The target is a SAVED domain-containing protein from Staphylococcus saprophyticus.

Target sequence: MDCYIEYDKNKDEYIYLNNKNKFPKLKLTISNKESNSSDLLLLVATTAKITDSQSKHFSHMKRYNLEIDEPKNNSIYSKKQLFNYRDKVINTIENISVENNNLNSIHLLCATQSCLALEIGKMIDSSRHPPIIIYQYTAEKDSKYSWGITLNSVNKEFLVRR

Starting binder sequence: MKIIDIKLSEKTVKKIKKFFEKNKFYEFELPDGTKILAAKKGNIVYILVEKGDKNYLIFIDLKKKKASIVELDEILALIIQGFVKEIKEQ

Predicted complex (target, then binder):
Amino acid sequence: MDCYIEYDKNKDEYIYLNNKNKFPKLKLTISNKESNSSDLLLLVATTAKITDSQSKHFSHMKRYNLEIDEPKNNSIYSKKQLFNYRDKVINTIENISVENNNLNSIHLLCATQSCLALEIGKMIDSSRHPPIIIYQYTAEKDSKYSWGITLNSVNKEFLVRR
Amino acid sequence: MKIIDIKLSEKTVKKIKKFFEKNKFYEFELPDGTKILAAKKGNIVYILVEKGDKNYLIFIDLKKKKASIVELDEILALIIQGFVKEIKEQ
């Protein structure tokens, strides 16, 4: 019943996606709404929850959390699910710009599958989106998201350390 | 994490600019199986290198004449791959 999603680099396409129309909702929760920070934390969690302790260096930021109810490996299994999640992420990024004055950067933490990671990368657009810093999970460090890369801005430092 | 920072000469910057004059995107494989994806957007060049089970990004700022080399985990490498492949379509 369950299909695993594999991205074929040579064909730029997904293999083993099924046709299911029912899947968990990627739910947005906004917290720390009274933050005065010009930097904003965006979480995308489908394989694991991103906890407060894992993201403690970002605790002063307004927090947009996109999460499914029971994150687990291979939680994305259909084409409709993938594109629904992609669209939700892109719409959330665009709404962040409208809803937050004086936004400096979006700090993006991803605990997701390969297929959604690729789609998120494809949608980032320097002409339409604020600077997005994408962080690497560093399991062996005291801080779990200790550094990131700015993809879509020439006016920001490429490497960002927390 | 290892980060290697390199200062570029004007000669090297000119060679890189010339390499990307015809195409903004290149994809090729070395004899040892190493896969390379390279793209230029404005004054920034992204070079994604897949060697064995490891992924590296070379980030080149042609205006600042600097390059940085970092090792990426698989998820971050895929996000960058998606971003770089969209440069091809521009």

Nothing here is measured in a lab: the structures and the effects of all replacements are computed predictions.

## Trial 1: L57F, I75L

Binder L57 rests on target F158, while binder I75 only grazes target T112, Q113, S114 and A117. Might L57F with I75L make this a weaker binder in the model?

Prediction: Not weaker, just about equivalent. F57 adds target I149 and L151, and L75 settles against target C110 and A117. The extra contact brings no clear gain, so the starting design remains the parent sequence.

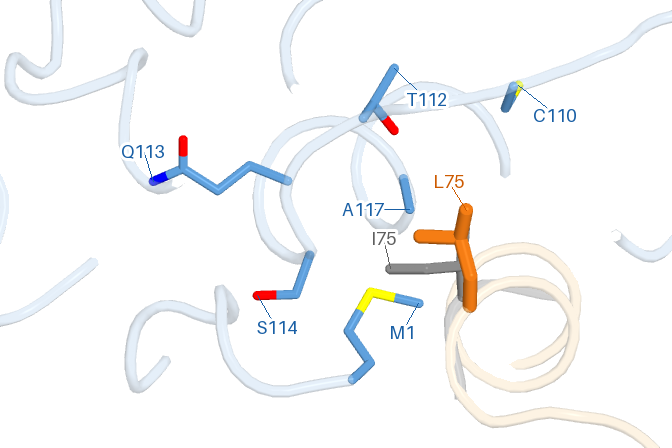
I75L near target C110 and A117, with the old side chain gray, the new one orange and target residues blue. The close-ups each come from a single predicted structure, whose polar contacts are dashed; the discussion ignores those that don't recur across predictions.

## Trial 2: F59Y, F83G, E86R

Binder F59 meets target F158, and binder E86 meets target K122. Binder F83 lies against target G121, I124, L151 and N152, with a backbone hydrogen bond to G121. Do F59Y, F83G and E86R strengthen or weaken the predicted association?

Prediction: They weaken it greatly, and the parent sequence stays. Y59 still meets F158, and R86 forms a salt bridge with target D125 but approaches the like-charged target R128. G83 retains only the backbone bond, so losing the ring is a plausible cause.

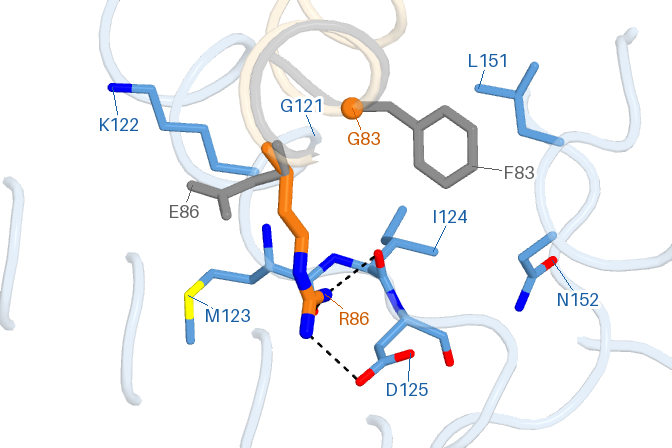
F83G and E86R near target G121, I124, D125 and L151.

## Trial 3: F59I, D73N, L76R

Binder F59 touches target F158, binder D73 bonds through its backbone to target Q136, and binder L76 sits on target I134, Q136 and W147. Is predicted binding lost with F59I, D73N and L76R?

Prediction: Yes, it declines sharply, and all three are dropped. I59 and N73 keep their partners, while R76 hydrogen-bonds to Q136 and the backbones of I134 and W147. Those bonds may not repay placing a charge on a largely nonpolar patch.

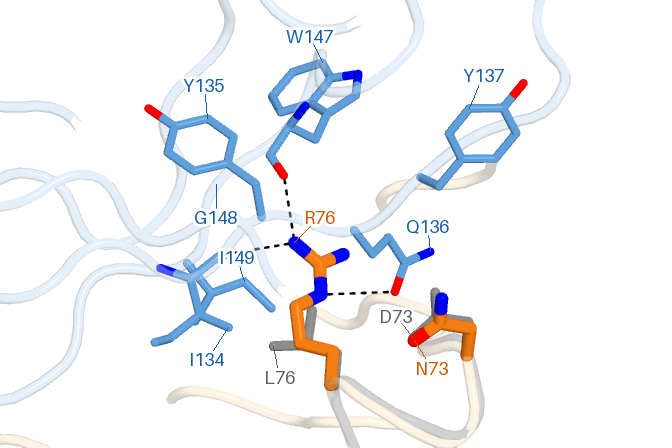
L76R and D73N near target I134, Q136 and W147.

## Trial 4: L57E, I79V

Binder L57 contacts target F158, and binder I79 contacts target A117 and I134. What's the predicted verdict on L57E with I79V?

Prediction: Unfavourable, with much weaker binding, so the parent sequence stands. Both residues keep their partners, which leaves the drop unexplained by contacts alone. A carboxylate may suit F158 poorly, and the smaller valine may fit more loosely.

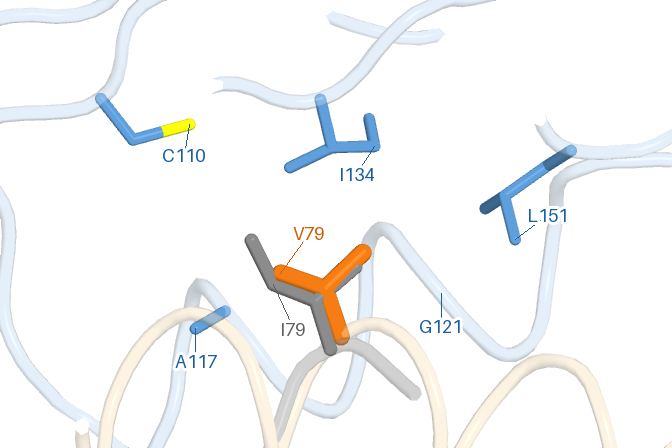
I79V near target A117 and I134.

## Trial 5: S68I, I75Y, L78A

Binder S68 touches target F158, binder I75 skims target T112 to S114 and A117, and binder L78 leans on S114. How does modelled binding shift, if at all, with S68I, I75Y and L78A?

Prediction: It hardly shifts, and none is carried forward. I68 and A78 keep the same neighbours, while Y75 lies against T112, Q113 and S114. These sites seem tolerant of size changes, though gains and losses could cancel.

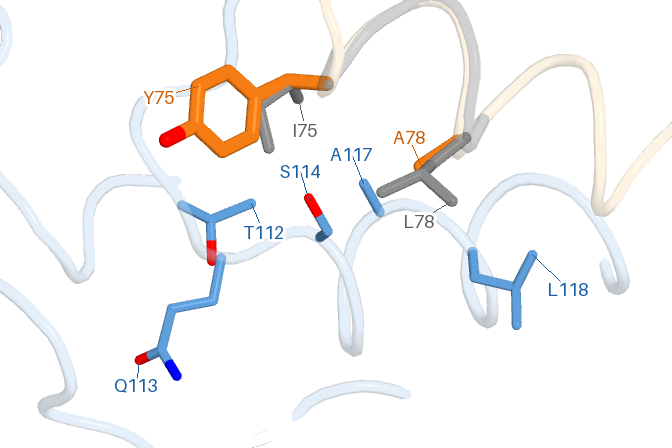
I75Y and L78A near target T112, Q113 and S114.

## Trial 6: L72F, I75V

Binder L72 is only loosely near target Q136, W147 and I149, as binder I75 is near target T112 to S114 and A117. Up, down or flat: predicted binding after L72F and I75V?

Prediction: Far down, so both are discarded. F72 reaches W147, V75 makes only glancing contact, and binder F83 loses its packing against target G121. The contacts offer no clear explanation for so large a fall.

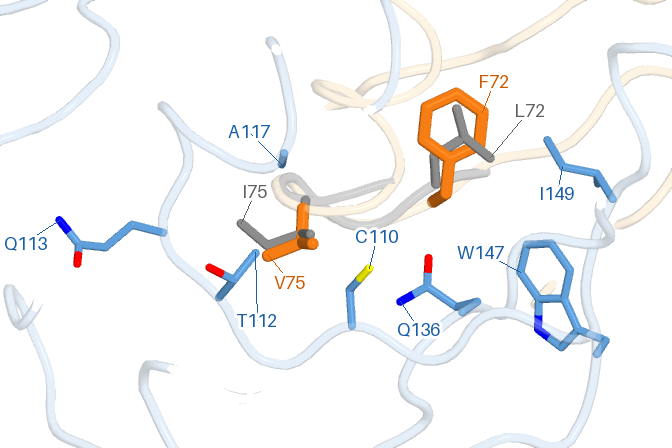
I75V and L72F near target C110, A117 and W147.

## Trial 7: D73Q, Q81P, E86L

Binder D73 bonds through its backbone to target Q136, while binder Q81 and E86 touch target L118 and K122, respectively. Would D73Q, Q81P and E86L make this a weaker binder in the model?

Prediction: Yes, a weaker binder, and the parent sequence is kept. Q73 holds its bond and P81 touches target L118, G121 and K122, but L86 has no lasting partner. The binder moves on the target, and its L76 leaves target I134, perhaps because proline distorts the interface helix.

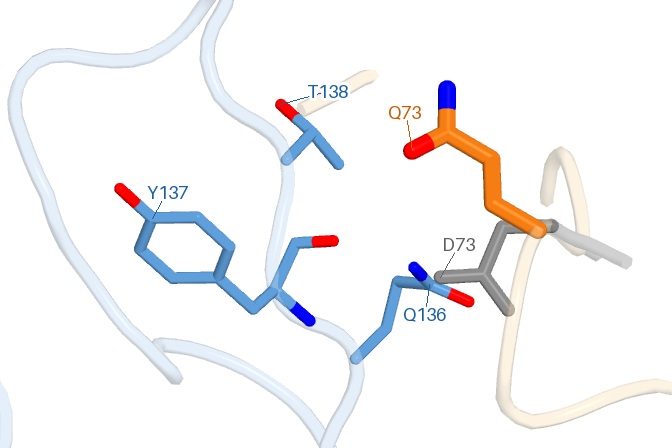
D73Q beside target Q136.

## Trial 8: F59R, I75L

Binder F59 lies on target F158, and binder I75 brushes target T112 to S114 and A117. Does the F59R, I75L variant weaken or strengthen the predicted association?

Prediction: It strengthens it and becomes the parent sequence. L75 fits against target C110 and A117, R59 stays on F158, and binder K41 gains a salt bridge to target D125. Arginine can lie favourably against an aromatic ring. Since I75L brings no gain alongside L57F, F59R may matter here, but neither is tested alone.

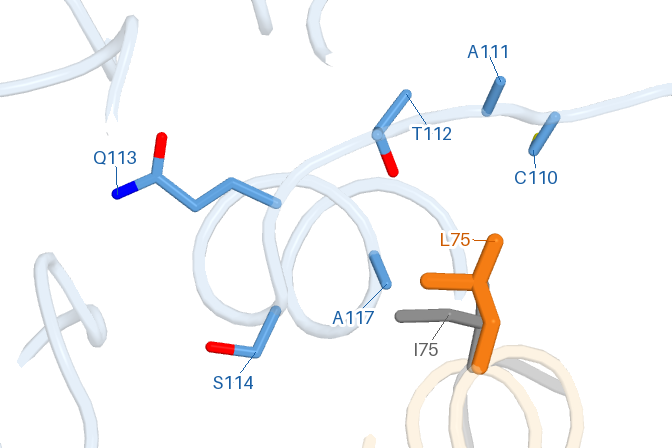
I75L near target C110, T112 and A117.

## Trial 9: R59M, L76F

Binder R59 meets target F158, and binder L76 now nestles among target I134, Q136, W147 and I149. Is modelled binding lost with R59M and L76F?

Prediction: Yes, it declines, and neither is kept. Both residues retain their neighbours, but the bridge from binder K41 to target D125 disappears. Phenylalanine may fit less well than leucine, or the arginine may be missed.

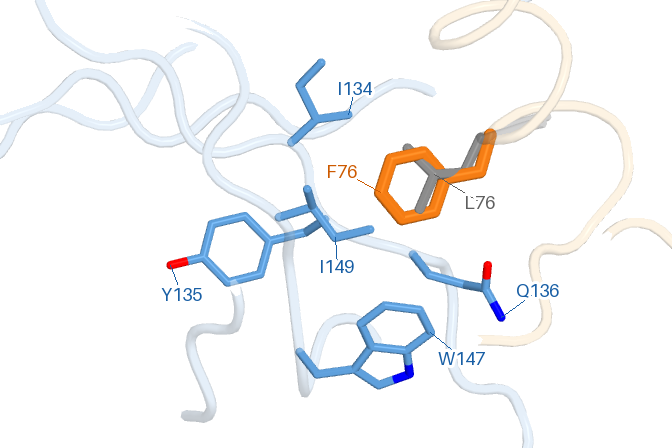
L76F among target I134, Q136, W147 and I149.

## Trial 10: R59M, F83W

Binder R59 touches target F158, while binder F83 now covers target I124, D125 and L151 and bonds to the backbone of target G121. What's the model's verdict on R59M with F83W?

Prediction: Unfavourable, with weaker binding, so the parent sequence stays. M59 keeps F158, and W83 trades D125 for target N152. Binder K41 loses its salt bridge and binder Y46 its hydrogen bond to L151. The larger ring may displace them, though R59M, shared with the previous trial, is also suspect.

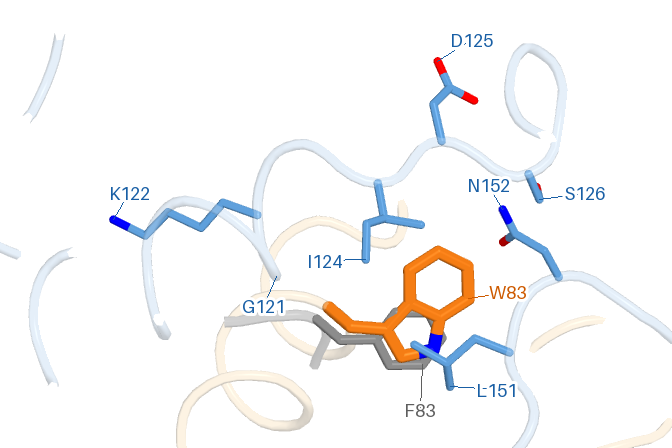
F83W near target I124, L151 and N152.

## Trial 11: Y46H, E71K

Binder Y46 rests against target L151 and hydrogen-bonds to its backbone, while binder E71 just skirts target Q136 and W147. Which way, if any, does predicted binding shift with Y46H and E71K?

Prediction: It shifts downward, and both are dropped. K71 remains peripheral, and H46 scarcely reaches L151. Histidine is probably too short to supply tyrosine's bond, although the charge reversal could contribute.

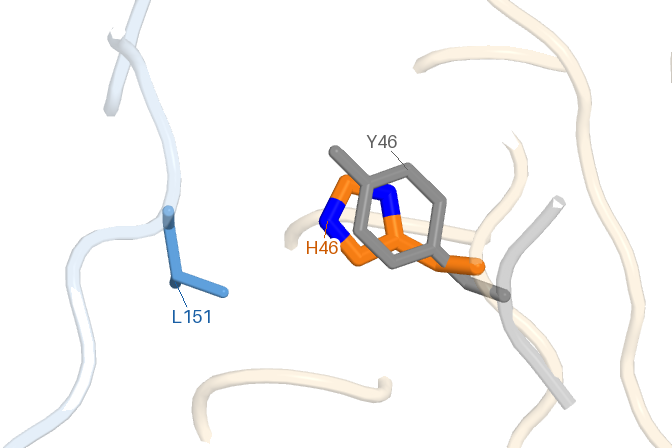
Y46H beside target L151.

## Trial 12: L57F, F83N

Binder L57 contacts target F158, and the ring of binder F83 contacts target I124, D125 and L151. Up, down or flat: computed binding after L57F and F83N?

Prediction: Steeply down, leaving the parent sequence in place. F57 adds target I149, and N83 hydrogen-bonds to the backbones of target G121 and I124. L57F is tolerated in trial 1, so the likelier cause is F83N, whose polar bonds seem a poor substitute for a ring.

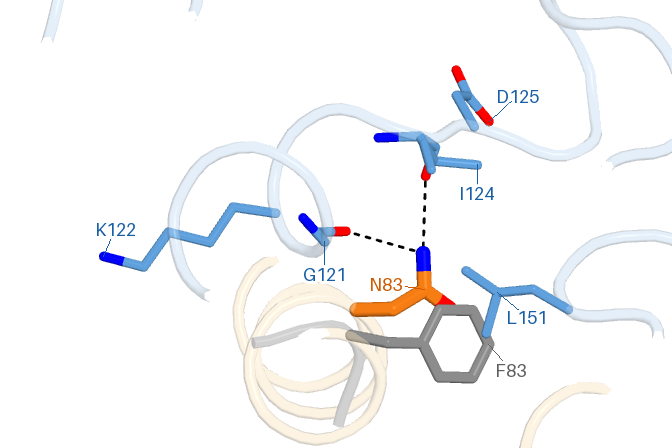
F83N near target G121, I124 and L151.

## Trial 13: L75D, F83L

Binder L75 sits against target C110 and A117, and binder F83 against target I124, D125 and L151. Might L75D with F83L make this a weaker binder in the model?

Prediction: Yes, much weaker, and neither is retained. D75 only grazes target T112 and A117, while L83 keeps L151 and the backbone bond to target G121 but loses I124 and D125. Both replacements reduce nonpolar contact, so either could be responsible.

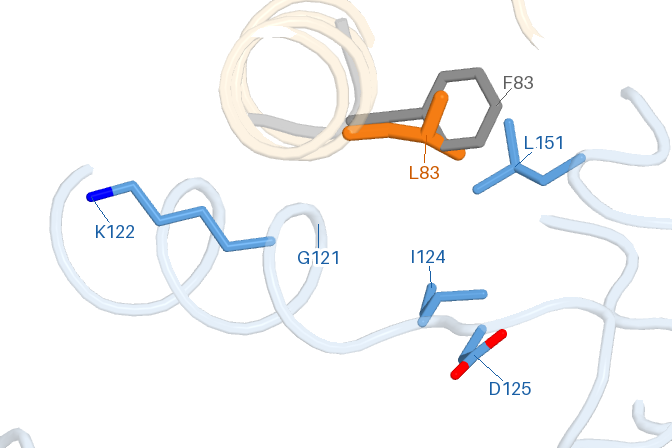
F83L near target G121, I124 and L151.

## Trial 14: I3V, E71P, F83I

Binder I3 touches target L159, binder E71 lies loosely by target Q136 and W147, and binder F83 spans target I124, D125 and L151. Do I3V, E71P and F83I weaken or strengthen the modelled association?

Prediction: They weaken it, so the parent sequence stands. V3 and P71 keep their neighbours, while I83 touches target G121 and L151 but misses I124 and D125. The shorter reach may be costly, as may a proline in a strand.

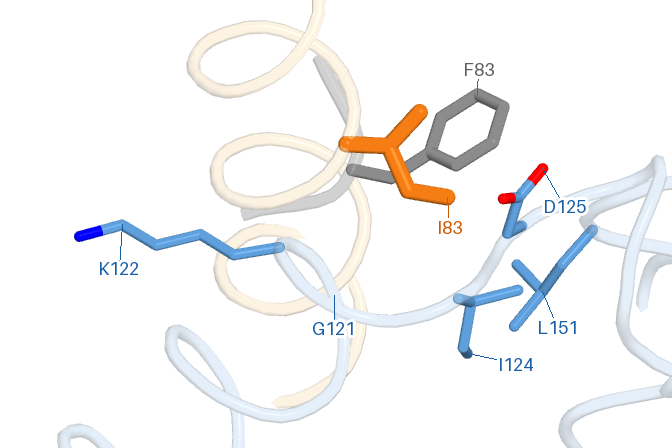
F83I near target G121, I124 and L151.

## Trial 15: L78M, F83Y

Binder L78 now meets target S114 and L118, and binder F83 meets target I124, D125 and L151. Is predicted binding lost with L78M and F83Y?

Prediction: No, it's roughly preserved, though the pair is not carried forward. M78 adds target A117. Y83 touches target G121, I124, L151 and N152 and hydrogen-bonds to the L151 backbone. Keeping a ring of phenylalanine's size probably preserves the fit.

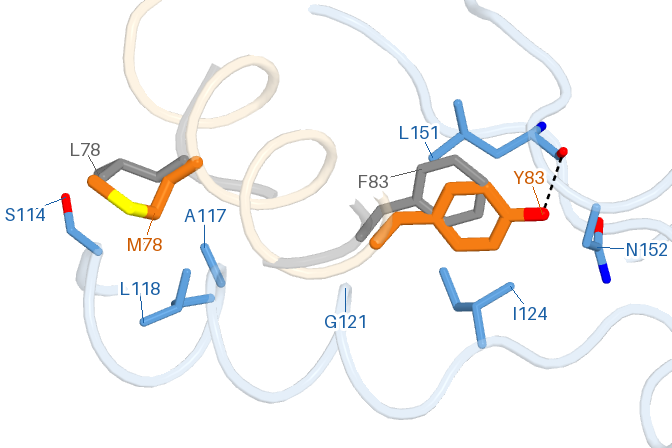
F83Y and L78M near target A117, L118, I124 and L151.

## Trial 16: I3T, S68T, L78M

Binder I3 touches target L159, binder S68 touches target F158, and binder L78 touches target S114 and L118. What's the computed verdict on I3T, S68T and L78M?

Prediction: Favourable: binding improves, and this becomes the parent sequence. T3 and T68 keep their partners, M78 extends to target A117, and binder M1 gains target R161. Threonine suits strands and flexible methionine may follow the target helix well, but no single replacement can be credited.

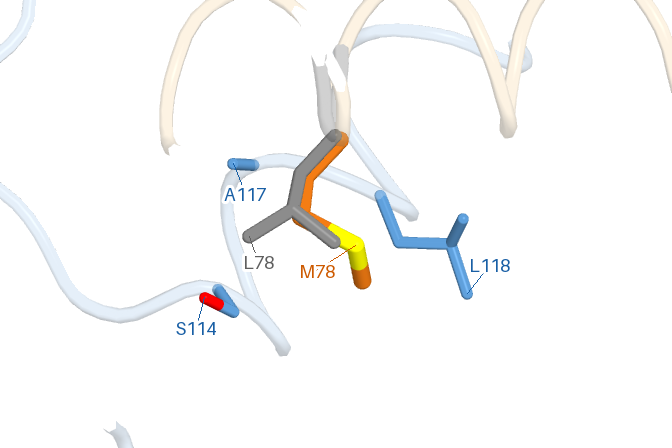
L78M against target S114, A117 and L118.

## Trial 17: K35R, L57Y

Binder K35 has no consistent partner on the target, and binder L57 rests on target F158. How does predicted binding shift, if at all, with K35R and L57Y?

Prediction: It doesn't shift appreciably, so the parent sequence stays. R35 also finds no regular partner, while Y57 adds target I149. As in trial 1, a ring seems to fit here without a clear advantage.

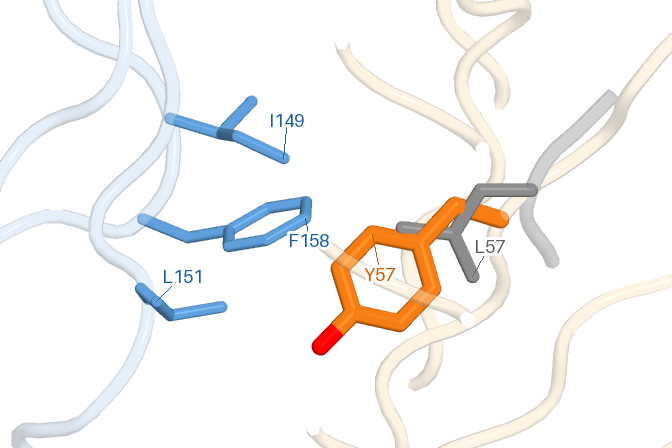
L57Y near target I149, L151 and F158.

## Trial 18: L72P, L76E

Binder L72 brushes target Q136, and binder L76 sits among target I134, Q136, W147 and I149. Up, down or flat: modelled binding after L72P and L76E?

Prediction: Down, and both are discarded. P72 remains marginal, while E76 hydrogen-bonds to Q136 but loses W147 and I149. As with arginine, polar bonds may not replace leucine's fit, though proline could also strain the loop.

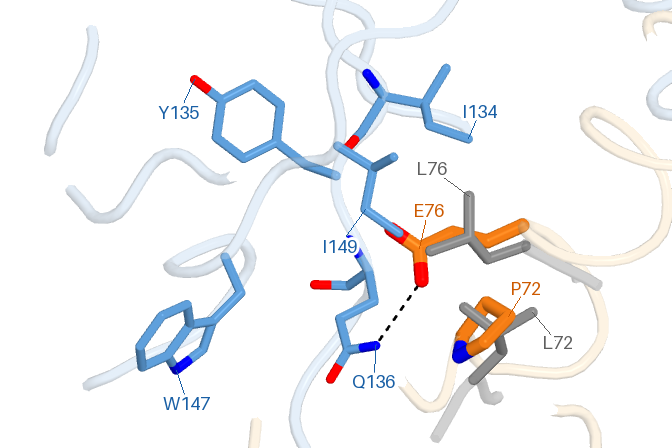
L76E and L72P near target I134, Q136, W147 and I149.

## What the predictions favor

The best design overall comes from trial 16 and carries I3T, F59R, S68T, I75L and L78M. It is predicted to bind better than the start, with a confidently modelled interface.

Final binder sequence: MKTIDIKLSEKTVKKIKKFFEKNKFYEFELPDGTKILAAKKGNIVYILVEKGDKNYLIRIDLKKKKATIVELDELLAMIIQGFVKEIKEQ

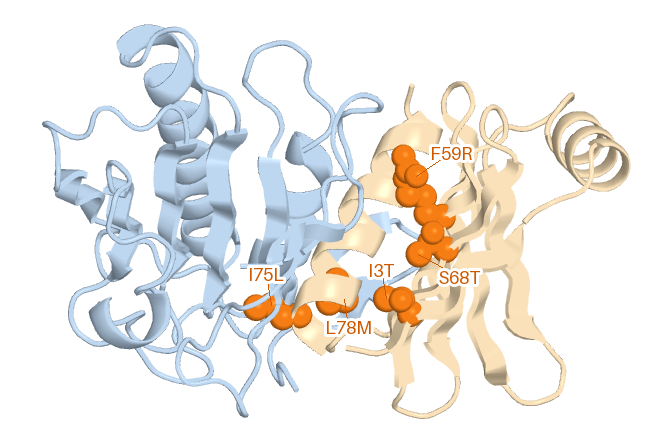
The final complex, with the target pale blue, the binder pale orange and side chains that differ from the start as orange spheres.

Every trial combines replacements, so preferences at single positions are inferences. Along the binder's interface helix, the predictions favor nonpolar side chains: L75 against target C110 and A117, L76 among target I134, W147 and I149, M78 along target S114 to L118, and I79 against target A117 and I134. Binder position 83 appears to need phenylalanine or tyrosine over target I124 and L151.

On the binder's strands, the favored arrangement surrounds target F158 with leucine or an aromatic residue at 57, arginine at 59 and threonine at 68, and sets T3 against target L159. It also keeps binder Y46 bonded to the backbone of target L151, binder K41 paired with target D125, and the backbone bonds from binder 73 and 83 to target Q136 and G121.

The predictions argue against charges at binder 76, acids at 57 or 75, shortening Y46, non-aromatic residues at 83, and proline at 71, 72 or 81. At this largely nonpolar interface, they favor keeping a close fit over trading it for extra hydrogen bonds.